Tuning a nanobody against a bacterial transcriptional regulator

The starting design is a nanobody that sits across several helices of a DNA-binding transcriptional regulator from the bacterial candidate phyla.

Target sequence: MKNLDDRDNWKNEDTTRLFRAVLELKTVNEAEMFFRDLMTPQEIETFAERFKVAELLTKGVSYREIYKQTKVSTATITRINQWLERGMGGYKMAISRLNLTGKHQHTKTGTVL

Starting nanobody: QVQLQESGGGLVQAGGSLRLSCAASGNTSSISLSGWYRQAPGKERELVAGIFKTGLTFYADSVKGRFTISRDNAKNTVYLQMNSLKPEDTAVYYCAVVSSDKYSVVDYTLYWGQGTQVTVSS

The two are predicted to dock like this:
């Protein structure tokens, strides 16, 4: 979205009910079931790819290197970065929570020097 | 391997300020995300703030406007400036960093500090 205006008219009772249903999903398998019913495989792949681009952008990966890995156009990478920086904050929130609170992570206590 | 050294916790009166520090050492060039979480007795841990390698920041709603996360790249140190402290902020605060290969979003390692106690008295 080129204009990052918060006054989107997409919010209504129907969209709210959709997001409430999303909040009822408890496992990756449940999310896969629901979103595969809701979306085509191409849509799932597209959105997963957008999320990956956002993650690579938070790591400071250059646009050229993102293109090499994902084949996503520079225009699309730019649009994702605009939303990462000036959008709703959803990418930052999701990426932070996913990476900093994972249960299957290798973890270490800091060393006192 | 990444080692973390936390400092700056302590006892403070409500309305006061504290600054937490987390110095990272070892293989720090691969750190892509650093953050602070906290855990109060009887509660689940809460991600408080994060700072991405690019400088983008994230805050929990409960601390927005009062806490500021920042980073000094020369010292490999992340700071959490905590202002206008409330008794509800009392917790053990943990530094955490994510280390990962440059191009991987699935291959990462999370490192945690030992924690530092913050106690806010009324």
């Amino acid at each position: 979205m080129k204009n990052l205006d918060d006054r989107d008219n997409w919010k209504n009772e129907d969209t709210t009910r959709l997001f409430r249903a999303v909040l009822e999903l408890k496992t990756v398998n449940e999310a896969e079931m629901f979103f595969r019913d809701l979306m085509t495989p191409q849509e799932i792949e597209t959105f997963a790819e957008r999320f990956k681009v956002a993650e690579l952008l938070t790591k400071g990966v250059s646009y050229r290197e993102i293109y090499k890995q994902t084949k996503v156009s520079t225009a699309t990478i730019t649009r994702i970065n605009q939303w990462l920086e000036r959008g709703m904050g959803g990418y930052k929130m999701a990426i932070s929570r996913l990476n900093l609170t994972g249960k299957h992570q290798h973890t270490k206590t800091g060393t006192v020097l | 391997q990444v080692q973390l050294q936390e400092s700056g916790g302590g006892l403070v009166q409500a309305g006061g300020s504290l600054r937490l520090s987390c110095a990272a050492s070892g293989n720090t060039s691969s750190i892509s995300l650093s953050g602070w979480y906290r855990q109060a007795p009887g509660k689940e841990r809460e991600l408080v703030a994060g700072i991405f390698k690019t400088g983008l920041t994230f805050y929990a709603d409960s601390v927005k406007g009062r806490f500021t996360i920042s980073r000094d790249n020369a010292k490999n140190t992340v700071y959490l400036q905590m202002n206008s402290l409330k008794p509800e902020d009392t917790a053990v605060y943990y530094c955490a960093v994510v280390s990962s290969d440059k191009y991987s979003v699935v291959d990462y390692t999370l490192y945690w500090g030992q924690g530092t106690q913050v106690t806010v008295s009324s």

All structures here, and the effect of every sequence change, come from computer prediction and not from measurement. Residues are numbered sequentially along each chain, without an antibody numbering scheme.

All three of the nanobody's binding loops, the CDRs, take part. In CDR1, Leu33 rests on target Leu100, as does the framework's Leu47. CDR2 lays Phe52, Leu56 and Phe58 around target Lys92 and Ser96. CDR3 forms hydrogen bonds with target Lys59 and runs past target Asn99 and Leu100 toward the target's tail.

Each mutant is built on the running best, initially the starting design, and its substitutions are carried forward only if predicted binding improves.

1. The binder's Leu56, in CDR2, lies against target Leu84, Glu85 and Lys92. For binding, is isoleucine in place of Leu56 an upgrade or a downgrade? A predicted downgrade. Isoleucine keeps the same neighbours, but binder Gln5 leaves target Val112, and binder Leu33 replaces Leu47 against target Ser96. Branching nearer the backbone may subtly alter how the loop sits.

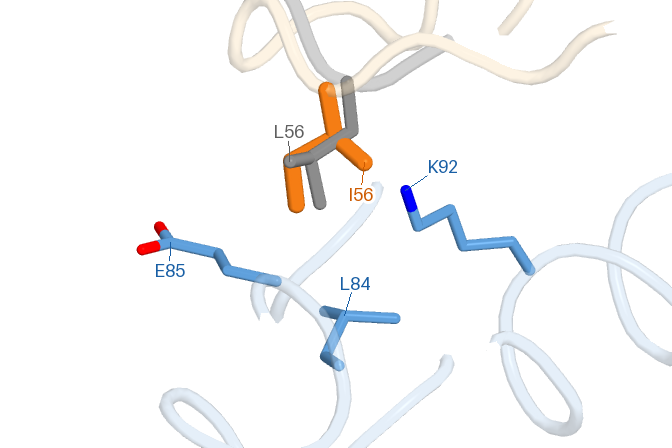
Isoleucine (orange) in place of Leu56 (gray), with target Leu84, Glu85 and Lys92 in blue. The close-ups each come from a single predicted structure, whose polar contacts are dashed; the discussion ignores those that don't recur across predictions.

2. In the binder, Phe52 nestles among target Thr58, Lys92, Ile95 and Ser96, while Lys102 touches target Val61. Is the binder improved by threonine in place of Phe52 and proline in place of Lys102? It appears not; predicted binding worsens sharply. No reliable bound arrangement emerges. Threonine probably cannot fill the ring's space, though proline could also distort CDR3.

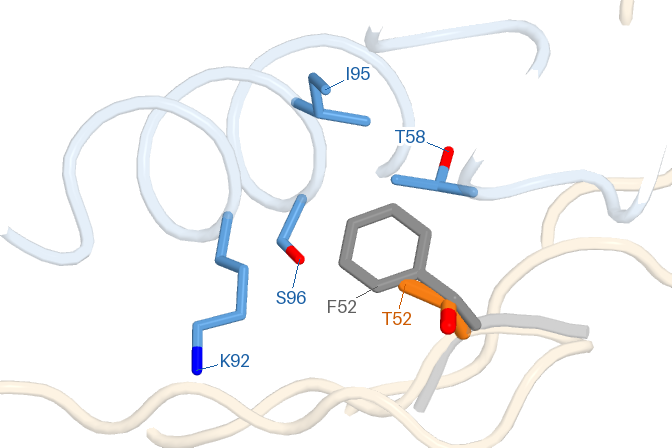
Threonine in place of Phe52, with target Thr58, Lys92, Ile95 and Ser96.

3. The binder's Ser32 grazes target Thr58 and Lys59. Its Tyr108 hydrogen-bonds to the backbone of target Leu98 and leans on target Asn99 and Gln105. Do aspartate in place of Ser32 and leucine in place of Tyr108 hurt binding? No, they are predicted to help, and this mutant becomes the running best. Asp32 forms a salt bridge with target Lys59, while Leu108 keeps only the contact with Asn99. The charge pairing is a plausible reason, but neither substitution is tested alone.

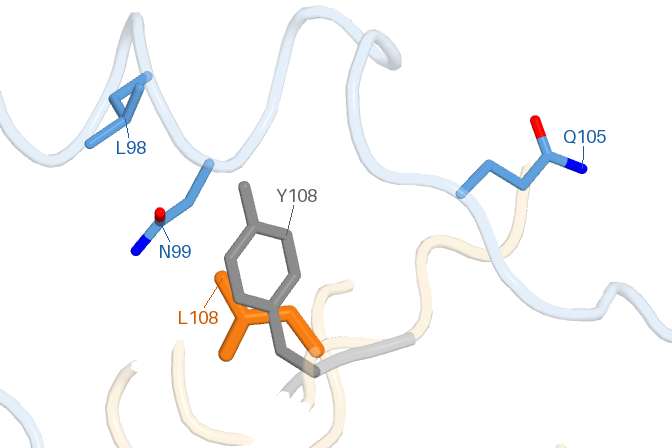
Leucine in place of Tyr108, with target Leu98, Asn99 and Gln105.

4. The binder's Ser34 brushes target Leu100, and its Leu110 presses against it. Do arginine in place of Ser34 and threonine in place of Leu110 bring a gain of affinity? No, they reduce predicted affinity. The nanobody shifts, and Arg34 finds no lasting partner. Thr110 trades target Leu100 for contact with target His104 and hydrogen bonds to the backbone of target Asn99 and Gln105. These may not repay the lost hydrophobic contact.

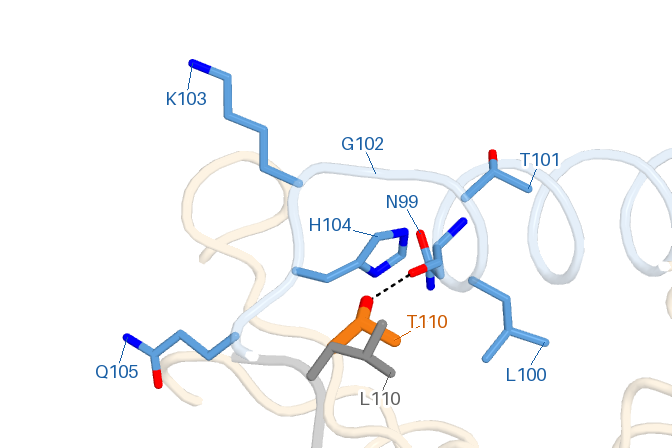
Threonine in place of Leu110, with the target stretch from Asn99 to Gln105.

5. The binder's Leu33 meets target Leu100, and its Thr57 makes a backbone hydrogen bond with target Lys92. With valine in place of Leu33 and leucine in place of Thr57, does binding match, exceed or fall short of the running best? It falls far short in the prediction. The nanobody's placement becomes uncertain. Valine may be too short to reach Leu100, or leucine may unsettle CDR2.

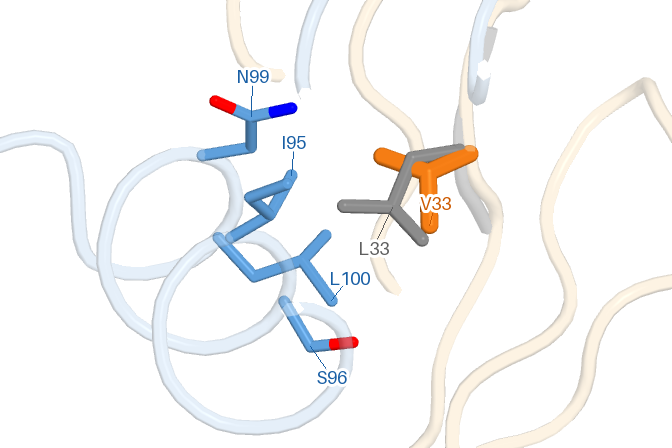
Valine in place of Leu33, with target Ile95, Ser96, Asn99 and Leu100.

6. The binder's Ala96, at the base of CDR3, only just reaches target Leu100. Is valine in place of Ala96 an upgrade or a downgrade? A downgrade in computed binding. Valine does settle against Leu100, and binder Arg45 and Trp112 pick up target Leu113, but binder Leu56 loses target Lys92. Extra bulk here may cost a good fit elsewhere.

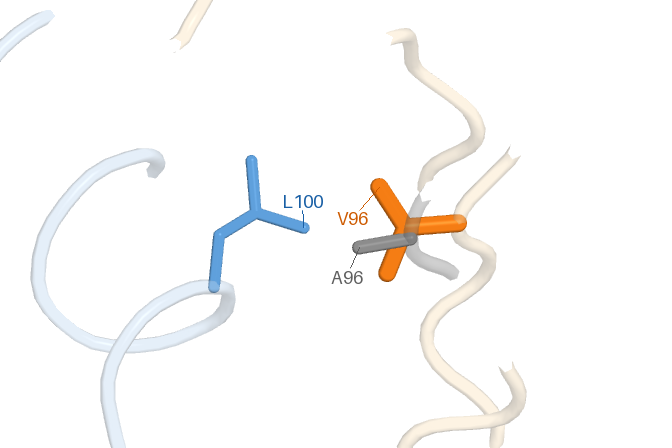
Valine in place of Ala96, with target Leu100.

7. In CDR3, Ser100 hydrogen-bonds to target Lys59, and Val105 sits against target Lys52, Glu55 and Leu56. Is the binder improved by isoleucine in place of both Ser100 and Val105? It appears not; modelled binding is much worse. No dependable complex forms. Isoleucine lacks serine's hydroxyl and is bulkier than valine, so a lost bond, crowding or both could be responsible.

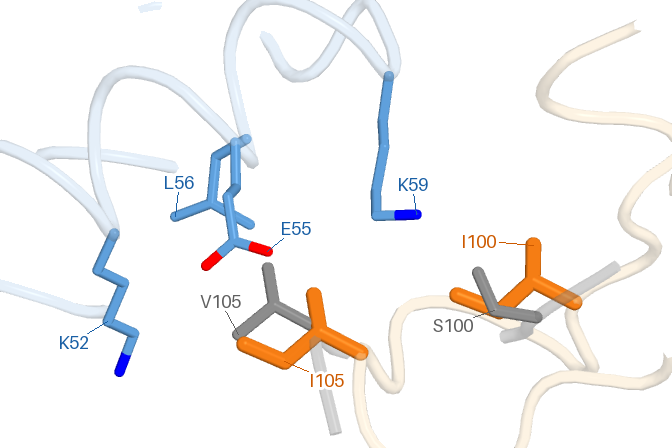
Isoleucine in place of Val105 and Ser100, with target Lys52, Glu55, Leu56 and Lys59.

8. The binder's Phe52 contacts target Thr58, Lys92, Ile95 and Ser96, and its Phe58 covers target Lys92, Met93 and Ser96. Do tyrosine in place of Phe52 and methionine in place of Phe58 hurt binding? Yes, predicted binding suffers badly. The pose is too uncertain to read contacts from. Tyrosine's hydroxyl may be hard to bury at position 52, and flexible methionine may be a poor substitute for a flat ring.

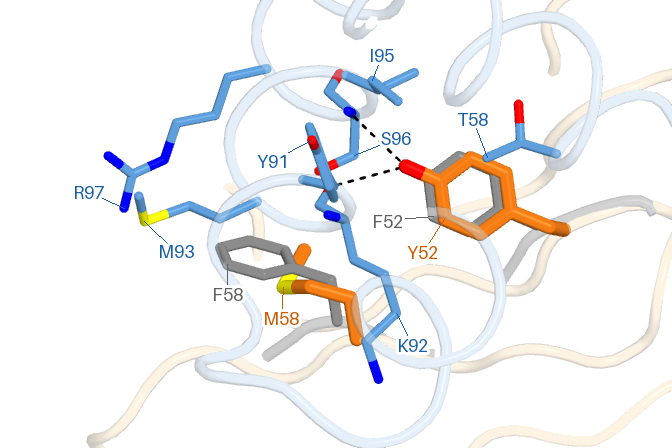
Tyrosine in place of Phe52 and methionine in place of Phe58, with target Thr58, Lys92, Met93 and Ser96.

9. Near that same Phe52, binder Thr57 has its backbone hydrogen bond with target Lys92. Do tyrosine in place of Phe52 and lysine in place of Thr57 raise affinity? No, expected affinity drops steeply. Again there is no trustworthy pose. Suspicion falls on the tyrosine shared with the previous mutant, although a new positive charge near target Lys92 could also be unfavorable.

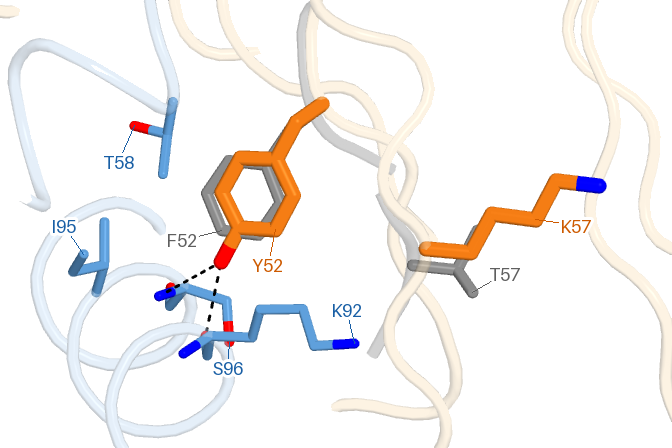
Tyrosine in place of Phe52 and lysine in place of Thr57, with target Thr58, Lys92, Ile95 and Ser96.

10. The binder's Gly35 skims target Leu100. Its Tyr103 lies on target Val61 and Glu65, with a backbone hydrogen bond to target Gln69. With lysine in place of Gly35 and arginine in place of Tyr103, does the mutant retain, exceed or fall short of the running best's binding? It is predicted to fall far short. No convincing docking remains. Lysine may not fit where glycine sat, and both substitutions bring positive charge toward a lysine-rich surface.

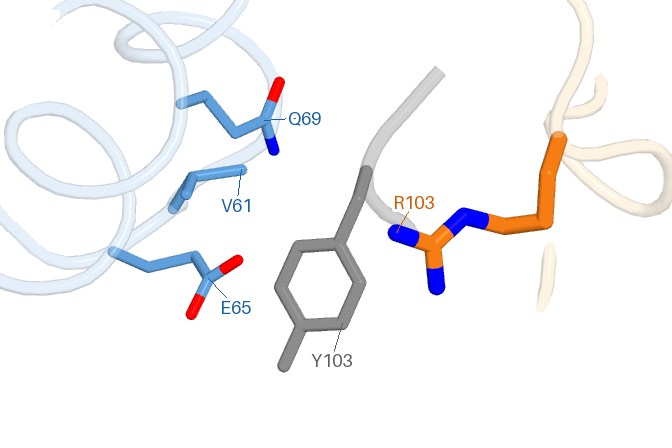
Arginine in place of Tyr103, laid onto the earlier design's pose, with target Val61, Glu65 and Gln69.

11. The binder's Leu110 rests on target Leu100. Is threonine in place of Leu110, on its own, an upgrade or a downgrade? A large predicted downgrade. Thr110 still touches Leu100 and bonds to the backbone of target Asn99, but the nanobody moves: its Leu47 loses target Arg97 and Leu100, and its Leu56 loses target Lys92. The larger, nonpolar leucine seems to help seat the whole binder.

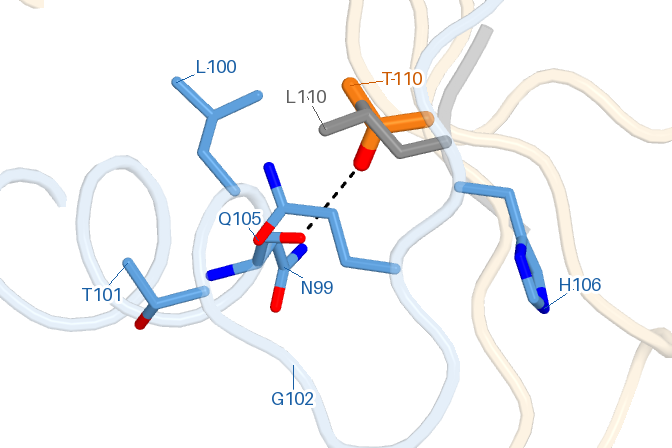
Threonine in place of Leu110, with target Asn99, Leu100 and Gln105.

12. The binder's Phe58 spans target Lys92, Met93 and Ser96, while its Lys102 now only grazes target Lys59 and Val61. Is the binder improved by leucine in place of Phe58 and isoleucine in place of Lys102? It appears not; computed binding worsens greatly. Leu58 keeps only Ser96, binder Leu47 slips off target Ser96 and Arg97, and Ile102 stays peripheral. The contacts point toward the missing ring, without isolating it.

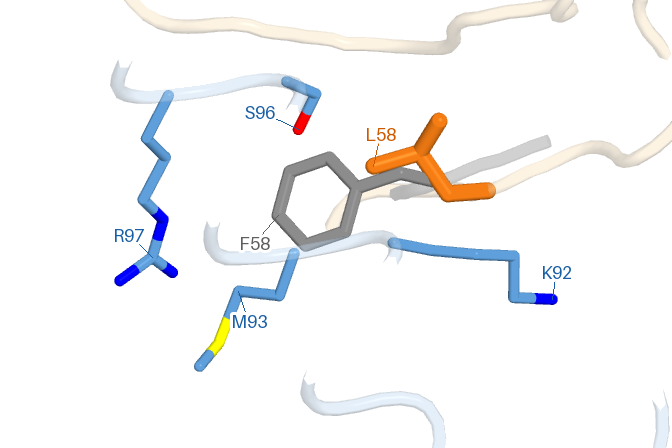
Leucine in place of Phe58, with target Lys92, Met93, Ser96 and Arg97.

13. The binder's Ser100 bonds to target Lys59, and its Leu110 touches target Leu100. Does glutamine in place of both Ser100 and Leu110 hurt binding? Yes, it hurts predicted binding. Gln100 merely brushes target Lys59 and Asn99, and Gln110 exchanges Leu100 for a hydrogen bond to the backbone of target Asn99. Glutamine may be too long for the first site and too polar for the second.

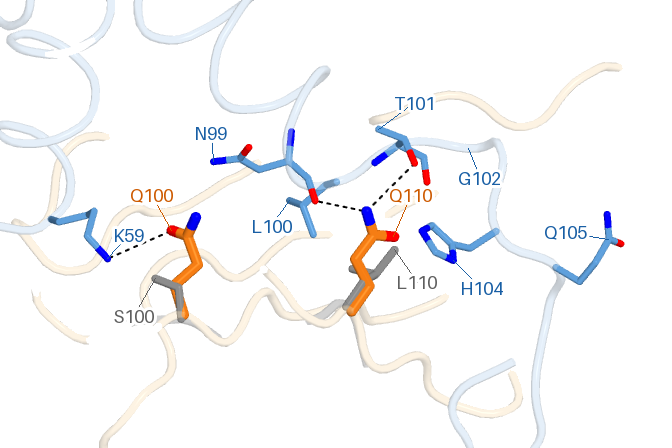
Glutamine in place of Leu110 and Ser100, with target Lys59, Asn99 and Leu100.

14. In CDR2, Thr54 touches target Thr58, and Leu56 meets target Leu84, Glu85 and Lys92. Are valine in place of Thr54 and isoleucine in place of Leu56 a gain-of-affinity pair? No, they lower modelled affinity. Both keep their partners, yet binder Leu47 loses target Ser96 and Arg97, and binder Phe58 loses target Met93. This echoes the first mutant, suggesting that shape matters at position 56.

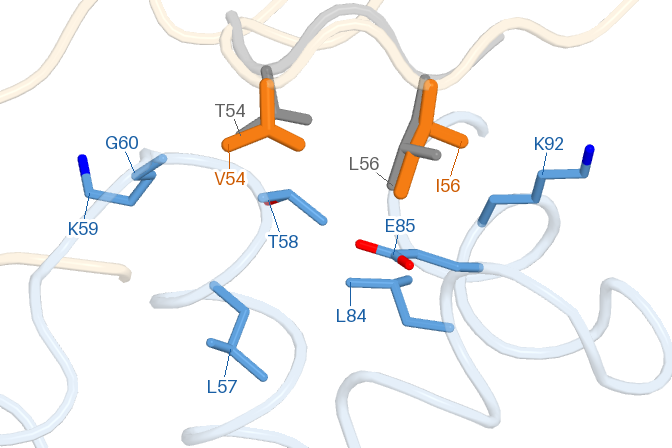
Isoleucine in place of Leu56 and valine in place of Thr54, with target Thr58, Leu84, Glu85 and Lys92.

15. The binder's Asp32 pairs with target Lys59, and its Tyr111 lies on target Lys108 and Thr109. With glutamate in place of Asp32 and alanine in place of Tyr111, does binding match, exceed or fall short of the running best? It falls far short, as modelled. The complex has no well-defined arrangement. Glutamate keeps the charge but may misplace it, while alanine removes a ring from the target's tail; either could matter.

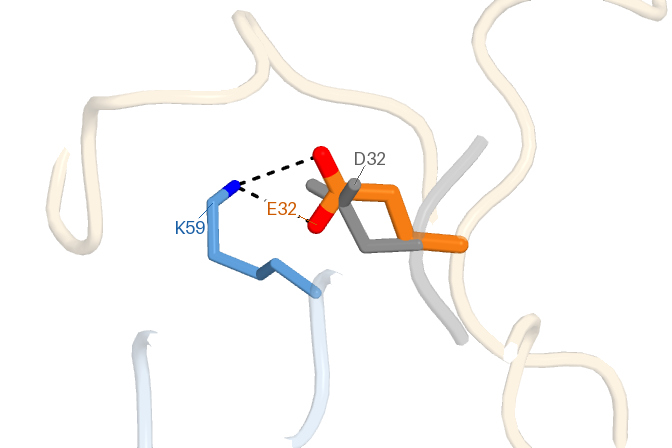
Glutamate in place of Asp32, with target Lys59.

16. The binder's Lys53, in CDR2, makes only glancing contact with target Thr58 and Lys59. Is isoleucine in place of Lys53 an upgrade or a downgrade? A predicted upgrade, and it joins the running best. Ile53 lies against target Lys59. It probably relieves repulsion between like charges while offering a nonpolar surface to the hydrocarbon part of that lysine.

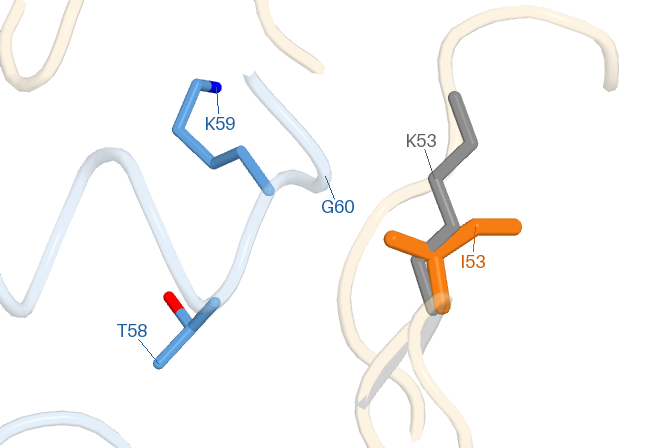
Isoleucine in place of Lys53, with target Thr58, Lys59 and Gly60.

17. In this running best, Phe58 touches target Met93 and Ser96, and Tyr111 has no consistent target partner. Is the binder improved by tyrosine in place of Phe58 and phenylalanine in place of Tyr111? It appears so in the prediction, and both are carried forward. Tyr58 covers target Lys92, Met93 and Ser96 and hydrogen-bonds to target Arg97. Phe111 meets target Gly110, and binder Thr109 gains target Lys108. Keeping the ring while adding a hydroxyl plausibly suits position 58, but either substitution could supply the gain.

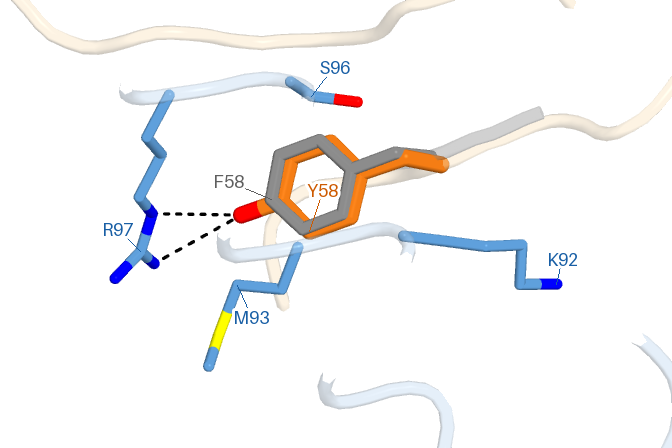
Tyrosine in place of Phe58, with target Lys92, Met93, Ser96 and Arg97.

18. The binder's Ser104, in CDR3, makes a backbone hydrogen bond with target Lys59. Does tyrosine in place of Ser104 hurt binding? Yes, binding is expected to weaken. The bond survives and the ring finds no new partner, so the contacts do not explain the loss.

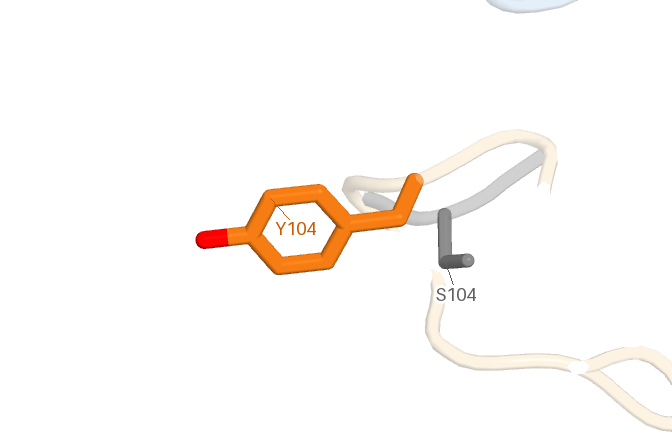
Tyrosine in place of Ser104, with no target residue near enough to draw.

19. The binder's Val105 fits against target Lys52, Glu55 and Leu56. Is alanine in place of Val105 a gain-of-affinity substitution? No, it reduces predicted affinity. Alanine reaches only target Glu55, and is probably too small to cover this patch of helix.

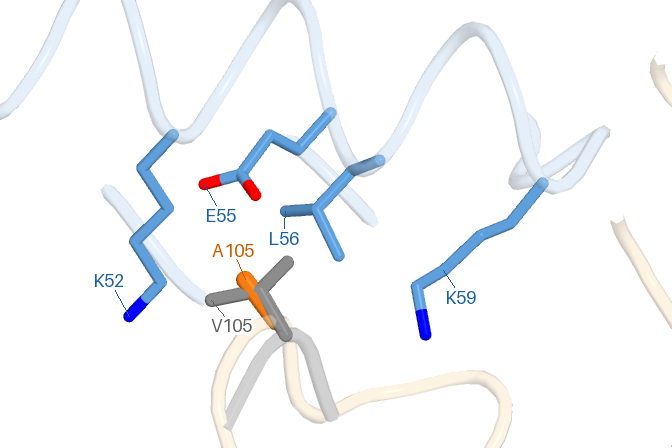
Alanine in place of Val105, with target Lys52, Glu55, Leu56 and Lys59.

The overall best is mutant 17, which carries aspartate in place of Ser32, isoleucine in place of Lys53, tyrosine in place of Phe58, leucine in place of Tyr108 and phenylalanine in place of Tyr111. Its interface is modelled with confidence, and its predicted binding is far better than the starting design's.

Final sequence: QVQLQESGGGLVQAGGSLRLSCAASGNTSSIDLSGWYRQAPGKERELVAGIFITGLTYYADSVKGRFTISRDNAKNTVYLQMNSLKPEDTAVYYCAVVSSDKYSVVDLTLFWGQGTQVTVSS

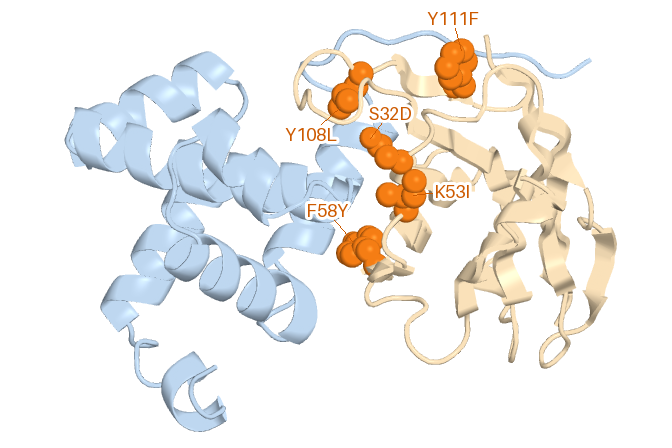
The final complex, with the target pale blue, the binder pale orange and side chains that differ from the start as orange spheres.

What does this target want from a binder? Around target Lys59, the predictions favor a short acidic side chain at binder position 32, nonpolar isoleucine at 53, and small serines at 100 and 104. Along the target helix from Lys92 to Arg97, they favor aromatic rings, phenylalanine at binder position 52 and tyrosine at 58, with leucine at 56. Target Leu100 is best met by the binder's leucines at 33, 47 and 110, and the patch around target Glu55 by valine at binder position 105. The favored design also has leucine at 108 and keeps a ring at 111.

Single substitutions argue against isoleucine at binder position 56, valine at 96, tyrosine at 104, alanine at 105 and especially threonine at 110. Paired substitutions, whose effects are harder to assign, caution against replacing Phe52, removing other interface rings or adding positive charge. Overall, the predictions favor adding polar contacts while keeping the hydrophobic packing around target Leu100 and Ser96 intact.